An arginine sits at the middle of a helical, lysine-rich surface on arthropod tubulin-specific chaperone A, and this surface is the site addressed here by an antibody Fv. All structures and binding outcomes that follow are a model's predictions, not measurements.

The target sequence is: MADPRVRQIFIKSGVVKRYAKEKISYEKEAEKEKQRLEKFRRENRDEHDIKKQEEVIQENLMMIPDCQRKLRAAYDELNDMLKNEKDLEEKDEYIKAKDVLKEAEPELA

The starting Fv, numbered sequentially along each chain, is: VH: EVQLQQSGPELVKPGASVKVSCKASGYTFTDYDMYWVKQNHGESLEWIAYIFPDFDMAFYNQKFQGKATVTLDKSSSTAFMHLNSLTSEDSAVYYCARDNVFSSFWGQGTLVTVSA VL: QAVVTQESALTTSPGETVTLTCRSSTGAITDDNYANWVQEKPDHLFSGLIGVTGRRFPGVPARFSGSLTGDKAVLTITGAQTEDEAIYFCALRYELEWVFGGGTKLTVL

The predicted pose of the binder on its target:
Amino acid sequence: MADPRVRQIFIKSGVVKRYAKEKISYEKEAEKEKQRLEKFRRENRDEHDIKKQEEVIQENLMMIPDCQRKLRAAYDELNDMLKNEKDLEEKDEYIKAKDVLKEAEPELA
Amino acid sequence: EVQLQQSGPELVKPGASVKVSCKASGYTFTDYDMYWVKQNHGESLEWIAYIFPDFDMAFYNQKFQGKATVTLDKSSSTAFMHLNSLTSEDSAVYYCARDNVFSSFWGQGTLVTVSA
Amino acid sequence: QAVVTQESALTTSPGETVTLTCRSSTGAITDDNYANWVQEKPDHLFSGLIGVTGRRFPGVPARFSGSLTGDKAVLTITGAQTEDEAIYFCALRYELEWVFGGGTKLTVL
């Protein structure tokens, strides 16, 4: 069956990818909601609607630093695993993990 | 409007295989993660697999390792779950669900009945 | 393997506040477990209510709120309504795995 080291590399690559996608999702949602706020202001919407929309934006923005810290930790852990397990470098899981690290790199702090 | 439309019910014999489909619409398929869930006789829920469609990556609950296999067709925005070597213990309703931090949408479920 | 435990059944009345709890066998539930609450209504109609402990999904009524209290995740329904009669599942995430509780049957009389 699968080598436990290969299994762990694959699982940790999924963790890195998830944190990167979550950070991107919060950023996209915050930007979308900022555009919605601009629309509300152009339409002279009620102050309650404006304030509620501002709160939604702030909720998304507050999640980004936490995702970045978790992503950095997961990224560093996976990177160290790949350095320590170079004899596995021809395994599909190892190759995919390198691709995940490359994809995630722009999302680091 | 977001929809996850699953294939219809399956009645199969022990030892057979089934393929359950989950067609996504109303959003960009690769922007969101997916998971599959088994509901035993209208009771407990068990997670089967988690999928990143953009990297074609699937992660399986160890209990379902070798039993379930998820594949994707990005061009049709469809996920497939293959269940092999079916036994009566596999009779259940199977769901696909879209996951992210802002929403959770579930398919309508696919009843699989394994009967001699 | 984590075991997630919920009350099997609770009864409330329209207008009352009811609290559903979710516990993990591995210890205190944290924001890293992404506590989710999912509602099942008759004929297998599943709807997400709460994600990431307390984030209400779009379209979910304000009477539903989620939090962490002590070691547990909590779903609170403030001013229960007859249409809230359903089964409520807690789900906890451990890396890429989801572990579901057994579900709480809420009866509203």
């Amino acid at each position: 069956m699968a080598d436990p080291r290969v299994r762990q590399i694959f699982i940790k690559s999924g963790v890195v990818k998830r944190y990167a996608k979550e950070k991107i999702s919060y950023e996209k949602e915050a930007e979308k909601e900022k555009q919605r706020l601009e629309k509300f202001r152009r339409e002279n919407r009620d102050e309650h609607d404006i304030k509620k929309q501002e709160e939604v934006i702030q909720e998304n923005l507050m999640m980004i630093p936490d995702c970045q810290r978790k992503l950095r930790a997961a990224y560093d852990e996976l990177n160290d695993m790949l350095k320590n397990e170079k004899d596995l470098e021809e395994k599909d899981e190892y190759i995919k993990a390198k691709d995940v690290l490359k994809e995630a790199e722009p999302e680091l702090a | 409007e977001v929809q996850l439309q699953q294939s219809g019910p399956e009645l199969v014999k022990p030892g057979a295989s089934v393929k359950v489909s989950c067609k996504a619409s109303g959003y960009t398929f690769t922007d969101y993660d997916m998971y599959w869930v088994k509901q035993n006789h209208g009771e407990s829920l068990e997670w089967i697999a988690y999928i990143f469609p953009d990297f074609d990556m699937a992660f399986y609950n160890q209990k379902f390792q070798g039993k379930a296999t998820v594949t994707l067709d990005k061009s049709s925005s469809t996920a497939f779950m293959h269940l092999n070597s079916l036994t009566s213990e596999d009779s259940a309703v199977y769901y696909c669900a879209r996951d992210n931090v802002f929403s959770s949408f579930w398919g309508q479920g696919t009843l699989v009945t394994v009967s001699a | 393997q984590a075991v997630v435990t919920q009350e099997s059944a609770l009864t409330t009345s329209p207008g009352e506040t009811v609290t559903l709890t979710c516990r993990s066998s591995t210890g205190a539930i944290t924001d890293d477990n992404y506590a989710n609450w999912v509602q099942e209504k008759p004929d297998h109609l599943f709807s997400g209510l709460i994600g990431v402990t307390g984030r209400r999904f779009p379209g979910v009524p304000a009477r539903f709120s989620g939090s962490l209290t002590g070691d547990k995740a909590v779903l609170t329904i403030t001013g229960a309504q007859t249409e809230d009669e359903a089964i409520y599942f807690c789900a906890l995430r451990y890396e890429l795995e989801w572990v579901f509780g057994g579900g709480t049957k809420l009866t509203v009389l």

That arginine is target R18. At the outset, heavy-chain F52 and light-chain R93 lie against it, while heavy-chain D33 and D54 pair with nearby target lysines. Heavy-chain M57 and F59 cover target F10 on one side, and heavy-chain V101 and F102 reach target Y26 on the other. Each design is built on the best so far, the incumbent, and compared with it.

Light-chain R93W, in CDR-L3, ranks better than the start and becomes the incumbent. The old arginine holds a positive charge beside target R18, whereas tryptophan keeps the contact with a neutral ring. Target R18 loses a backbone hydrogen bond with light-chain E95 but gains a hydrogen bond to heavy-chain Y50 and a salt bridge to heavy-chain D99. Relief of repulsion probably helps it settle among these partners.

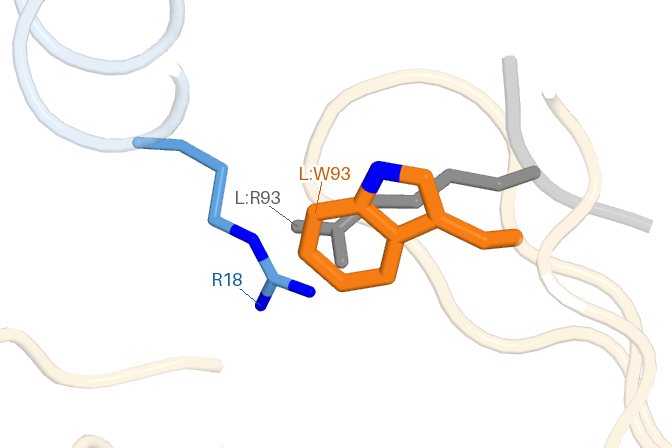
Light-chain R93W beside target R18, with the old side chain gray, the new one orange and the target's residues blue. Only one of the repeated predictions is pictured each time, with dashes for its possible hydrogen bonds; the discussion ignores those that don't recur across predictions.

Heavy-chain P53I, in CDR-H2, is predicted to be helpful and is carried forward. Neither residue has a lasting contact with the target, so the contacts do not explain the gain. Removing proline's backbone constraint may let the loop sit more comfortably.

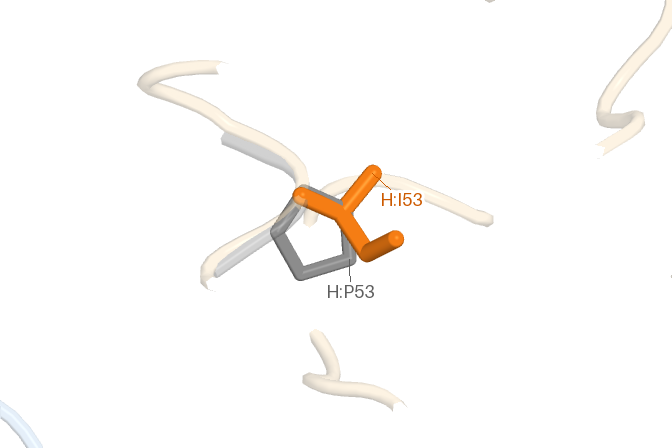
Heavy-chain P53I, with no target residue near enough to draw.

Combining heavy-chain M57L with light-chain I29V/E95A gives a poorer predicted binder. In CDR-H2, methionine reaches target F10, S13, K96 and V100; the shorter, branched leucine keeps only F10 and K96. Heavy-chain F55 also loses its backbone hydrogen bond to target K96. Light-chain position 29 stays off the target, and E95A removes only a glancing touch on target V15. Reduced packing at 57 is a plausible cause, though it is not isolated.

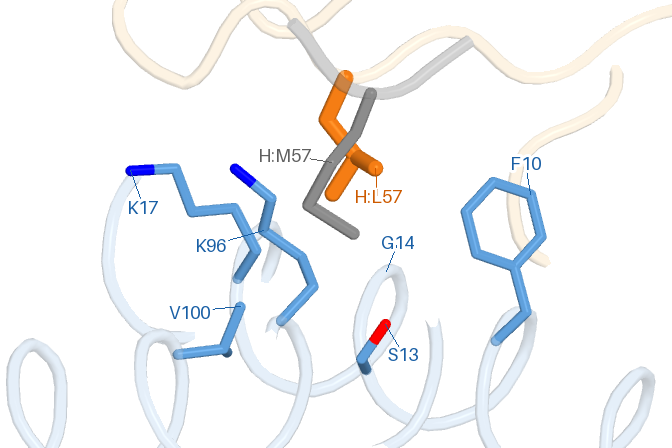
Heavy-chain M57L among target F10, S13, K96 and V100.

With heavy-chain M57D alone, the design ranks far worse. Aspartate still meets target F10 and forms a salt bridge with target K17, but gives up methionine's other contacts. Heavy-chain D54 loses its own bridge to K17, and heavy-chain F52 comes away from target R18 and K21. New contacts elsewhere, including heavy-chain D31 with target K28, apparently cannot compensate.

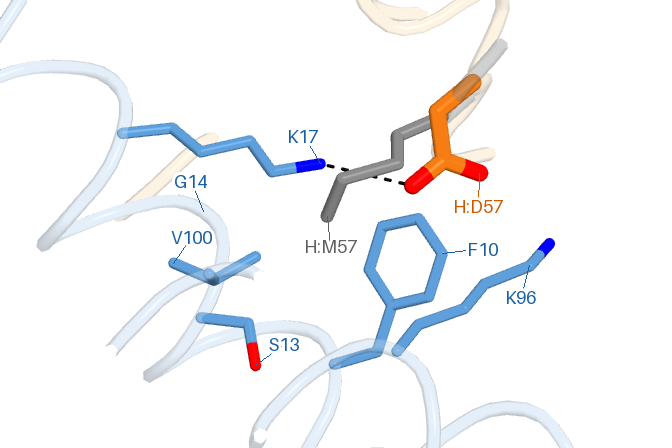
Heavy-chain M57D with target F10, S13, K17, K96 and V100.

Heavy-chain M57E is predicted to be very damaging. The longer acid bridges to both target K17 and K96, yet all of methionine's packing disappears, and heavy-chain D54 again loses K17. Despite the surrounding lysines, this spot seems to prefer a flexible nonpolar chain, since exposed salt bridges often repay little of the cost of shedding water.

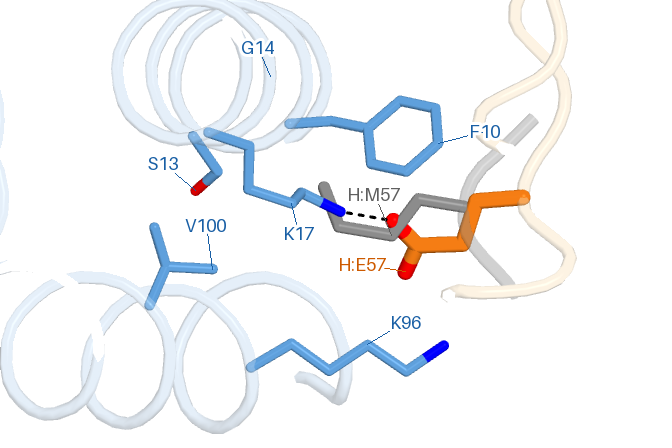
Heavy-chain M57E near target F10, K17, K96 and V100.

A design with heavy-chain A58T/D99K/F102P is predicted to bind much more weakly. In CDR-H3, D99K trades the salt bridge with target R18 for a brush against target E22, and heavy-chain Y50 loses its hydrogen bond to R18. Phenylalanine at 102 lies across target S25, Y26 and E29, while proline only grazes E29. Position 58 skims target F10 either way. Both the charge reversal and the lost ring could contribute.

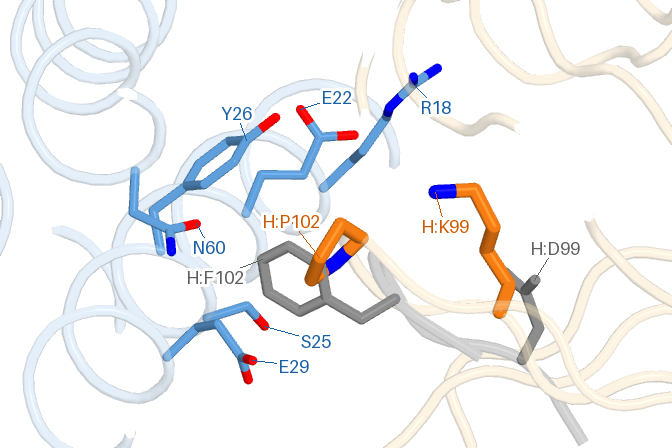
Heavy-chain F102P and D99K facing target R18, E22, S25, Y26 and E29.

Heavy-chain Y32I/F102V with light-chain L96R ranks far worse. Heavy-chain position 32 remains at the fringe of target K21, and valine at 102 keeps the same partners as phenylalanine, although heavy-chain V101 loses target S25. Light-chain R96 retains target I11 but leaves G14. These modest shifts hardly explain so large a drop; a smaller surface at 102 or added positive charge near a basic helix may matter.

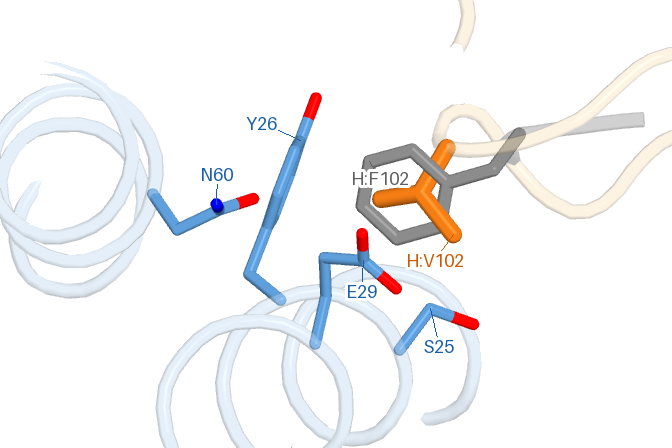
Heavy-chain F102V against target S25, Y26 and E29.

Heavy-chain A58V/V101W/S104L is predicted to be advantageous, and all three replacements enter the incumbent. At 101, in CDR-H3, valine touches target E22, S25 and Y26. Tryptophan gives up Y26 but extends along the helix to R18 and K21, whose long side chains offer a good surface for a broad ring. Position 58 still only skims target F10, and 104 stays clear of the target. The tryptophan is the likeliest contributor, but this design cannot separate the three.

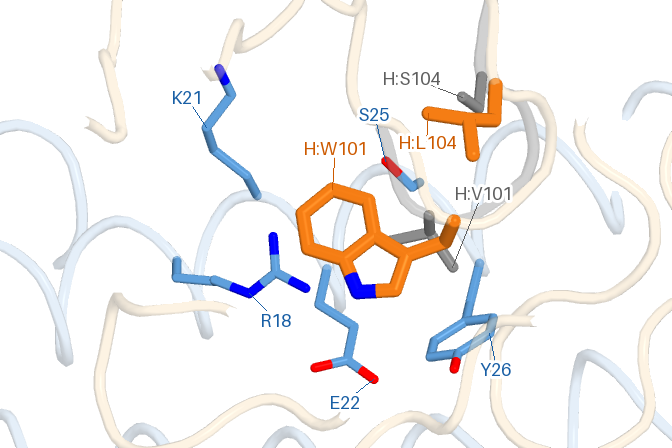
Heavy-chain V101W and S104L with target R18, K21, E22, S25 and Y26.

Heavy-chain F102R makes a far poorer predicted binder. Arginine keeps target Y26 but loses S25 and E29, forming no salt bridge with that glutamate. The hydrogen bond from light-chain R55 to target N60 also goes, as does the contact of heavy-chain M57 with target V100. A flexible cation appears to be a poor substitute for a flat ring here, even with an acid nearby.

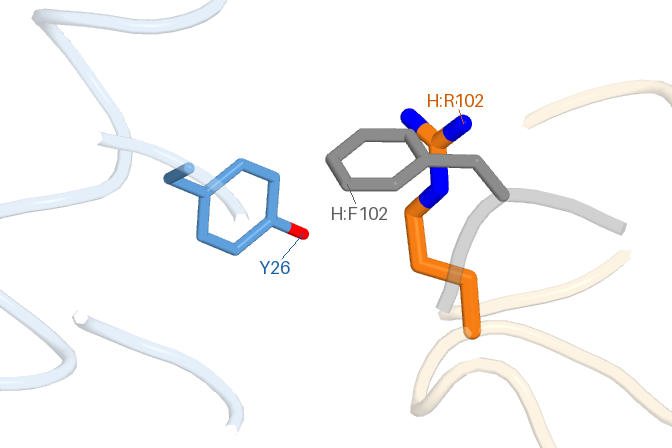
Heavy-chain F102R beside target Y26, with the old binder laid onto the new pose.

Heavy-chain F52E/W101Y together with light-chain L96W ranks worse. Glutamate at 52 gains a salt bridge to target K21 but abandons the ring's contacts with target G14 and R18. Tyrosine at 101 keeps tryptophan's partners and adds a backbone hydrogen bond to target Y26, while light-chain W96 adds contact with target R18. Since those two positions keep their partners, suspicion falls on F52E, without proof.

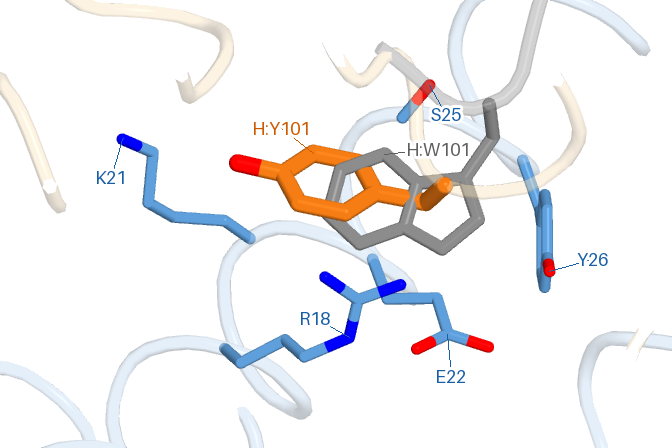
Heavy-chain W101Y along target R18, K21, E22, S25 and Y26.

The reversion light-chain W93R is predicted to be very harmful. Arginine finds a salt bridge with target E22 but again puts like charge next to target R18. Farther away, heavy-chain F55 loses target D99 and E103. This single replacement supports the inference that R18 is better met by a neutral ring than by another cation.

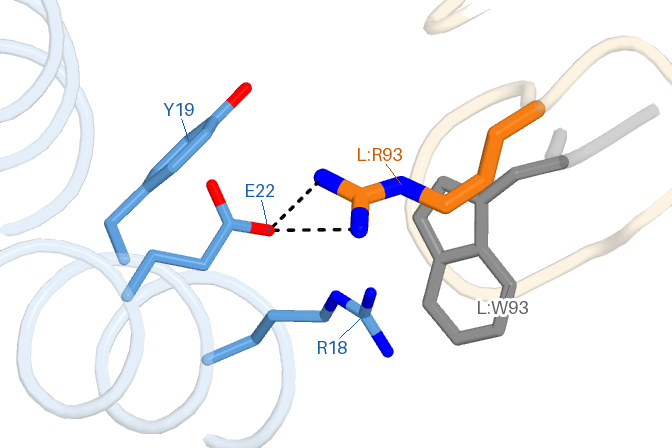
Light-chain W93R with target R18, Y19 and E22.

Pairing heavy-chain W101V with light-chain W93R/E95G yields a design predicted to bind more weakly. Valine withdraws from target R18 and K21 and regains Y26, the like charge returns beside R18, and glycine loses both a salt bridge to target K12 and contact with V15. Each could cost something, yet the drop is smaller than for W93R alone, a difference the contacts leave unexplained.

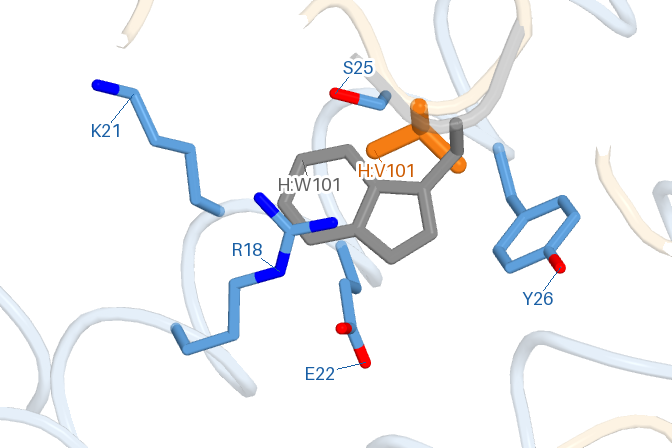
Heavy-chain W101V opposite target R18, K21, E22, S25 and Y26.

Light-chain R55S, in CDR-L2, ranks worse. Arginine reaches target N60 with a hydrogen bond, while serine makes no persistent contact. Nothing else changes among the contacts, which suggests that this long polar reach at the edge of the site is useful.

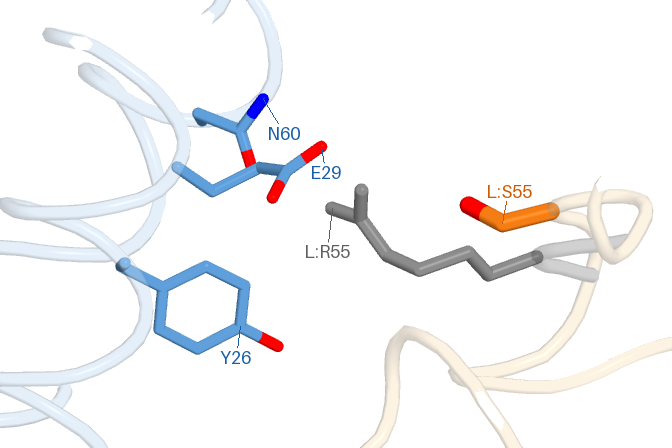
Light-chain R55S near target Y26, E29 and N60.

Heavy-chain F102Y is predicted to be tolerated, ranking about level with the incumbent, which keeps its phenylalanine. Tyrosine preserves the ring's contacts with target S25, Y26 and E29 and adds a hydrogen bond to target N60. That bond may merely replace one that the hydroxyl would make with water.

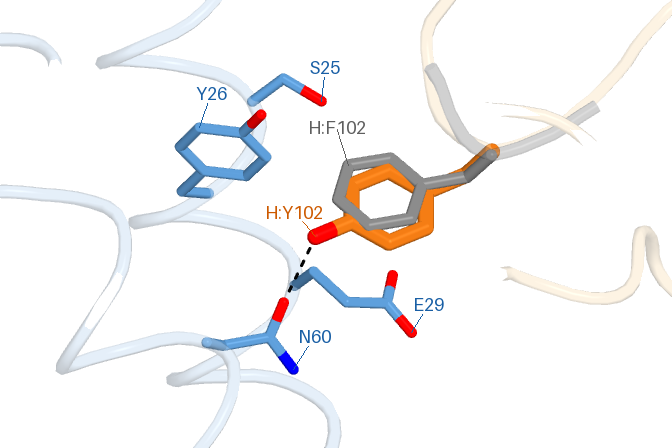
Heavy-chain F102Y with target S25, Y26, E29 and N60.

On its own, heavy-chain F102P is predicted to be harmful. Proline touches only target E29, and neighbouring heavy-chain W101 shifts from target R18, K21 and E22 toward Y26. Proline probably both removes an aromatic surface and alters the loop that positions the tryptophan.

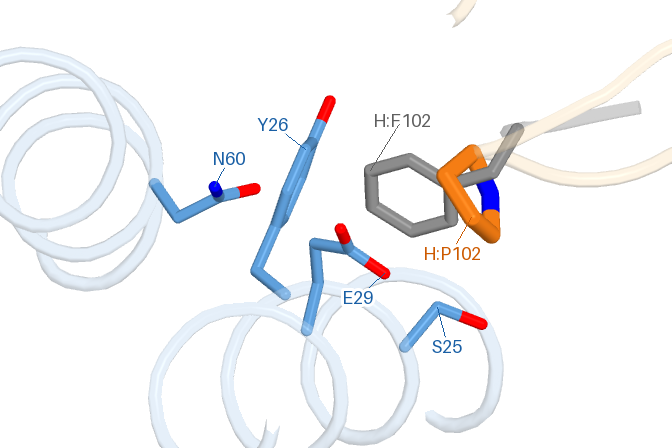
Heavy-chain F102P beside target S25, Y26 and E29.

The best design overall carries heavy-chain P53I/A58V/V101W/S104L and light-chain R93W. It ranks far better than the start, and its interface is predicted with confidence.

Its sequence is: VH: EVQLQQSGPELVKPGASVKVSCKASGYTFTDYDMYWVKQNHGESLEWIAYIFIDFDMVFYNQKFQGKATVTLDKSSSTAFMHLNSLTSEDSAVYYCARDNWFSLFWGQGTLVTVSA VL: QAVVTQESALTTSPGETVTLTCRSSTGAITDDNYANWVQEKPDHLFSGLIGVTGRRFPGVPARFSGSLTGDKAVLTITGAQTEDEAIYFCALWYELEWVFGGGTKLTVL

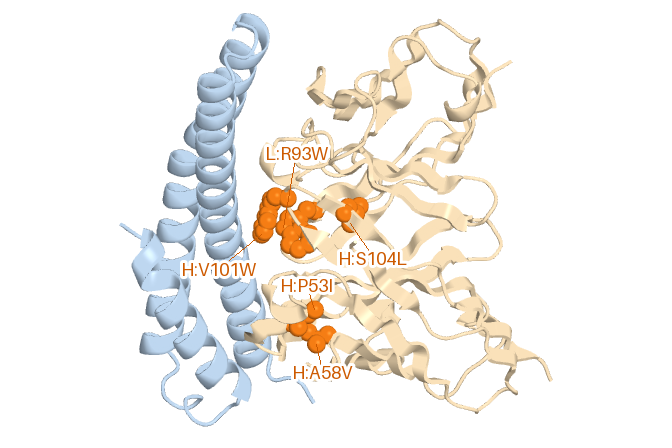
The whole final complex, with the target pale blue, the binder pale orange and side chains that differ from the start as orange spheres.

For this target, the predictions favor surrounding R18 with aromatic side chains at light-chain 93 and heavy-chain 52 and 101, with heavy-chain Y50 and D99 as its polar partners. Of these, only light-chain W93 is tested alone. They also favor methionine at heavy-chain 57 over target F10 and V100, phenylalanine or tyrosine at heavy-chain 102 across target S25, Y26 and E29, and light-chain R55 reaching target N60. Isoleucine is preferred to proline at heavy-chain 53, and the best design retains heavy-chain D33 and D54 against target K21 and K17.

The predictions disfavor arginine at light-chain 93, acids at heavy-chain 57, and arginine or proline at heavy-chain 102. Although this surface is highly charged, the designs that trade nonpolar packing for a new salt bridge are all poorer predicted binders.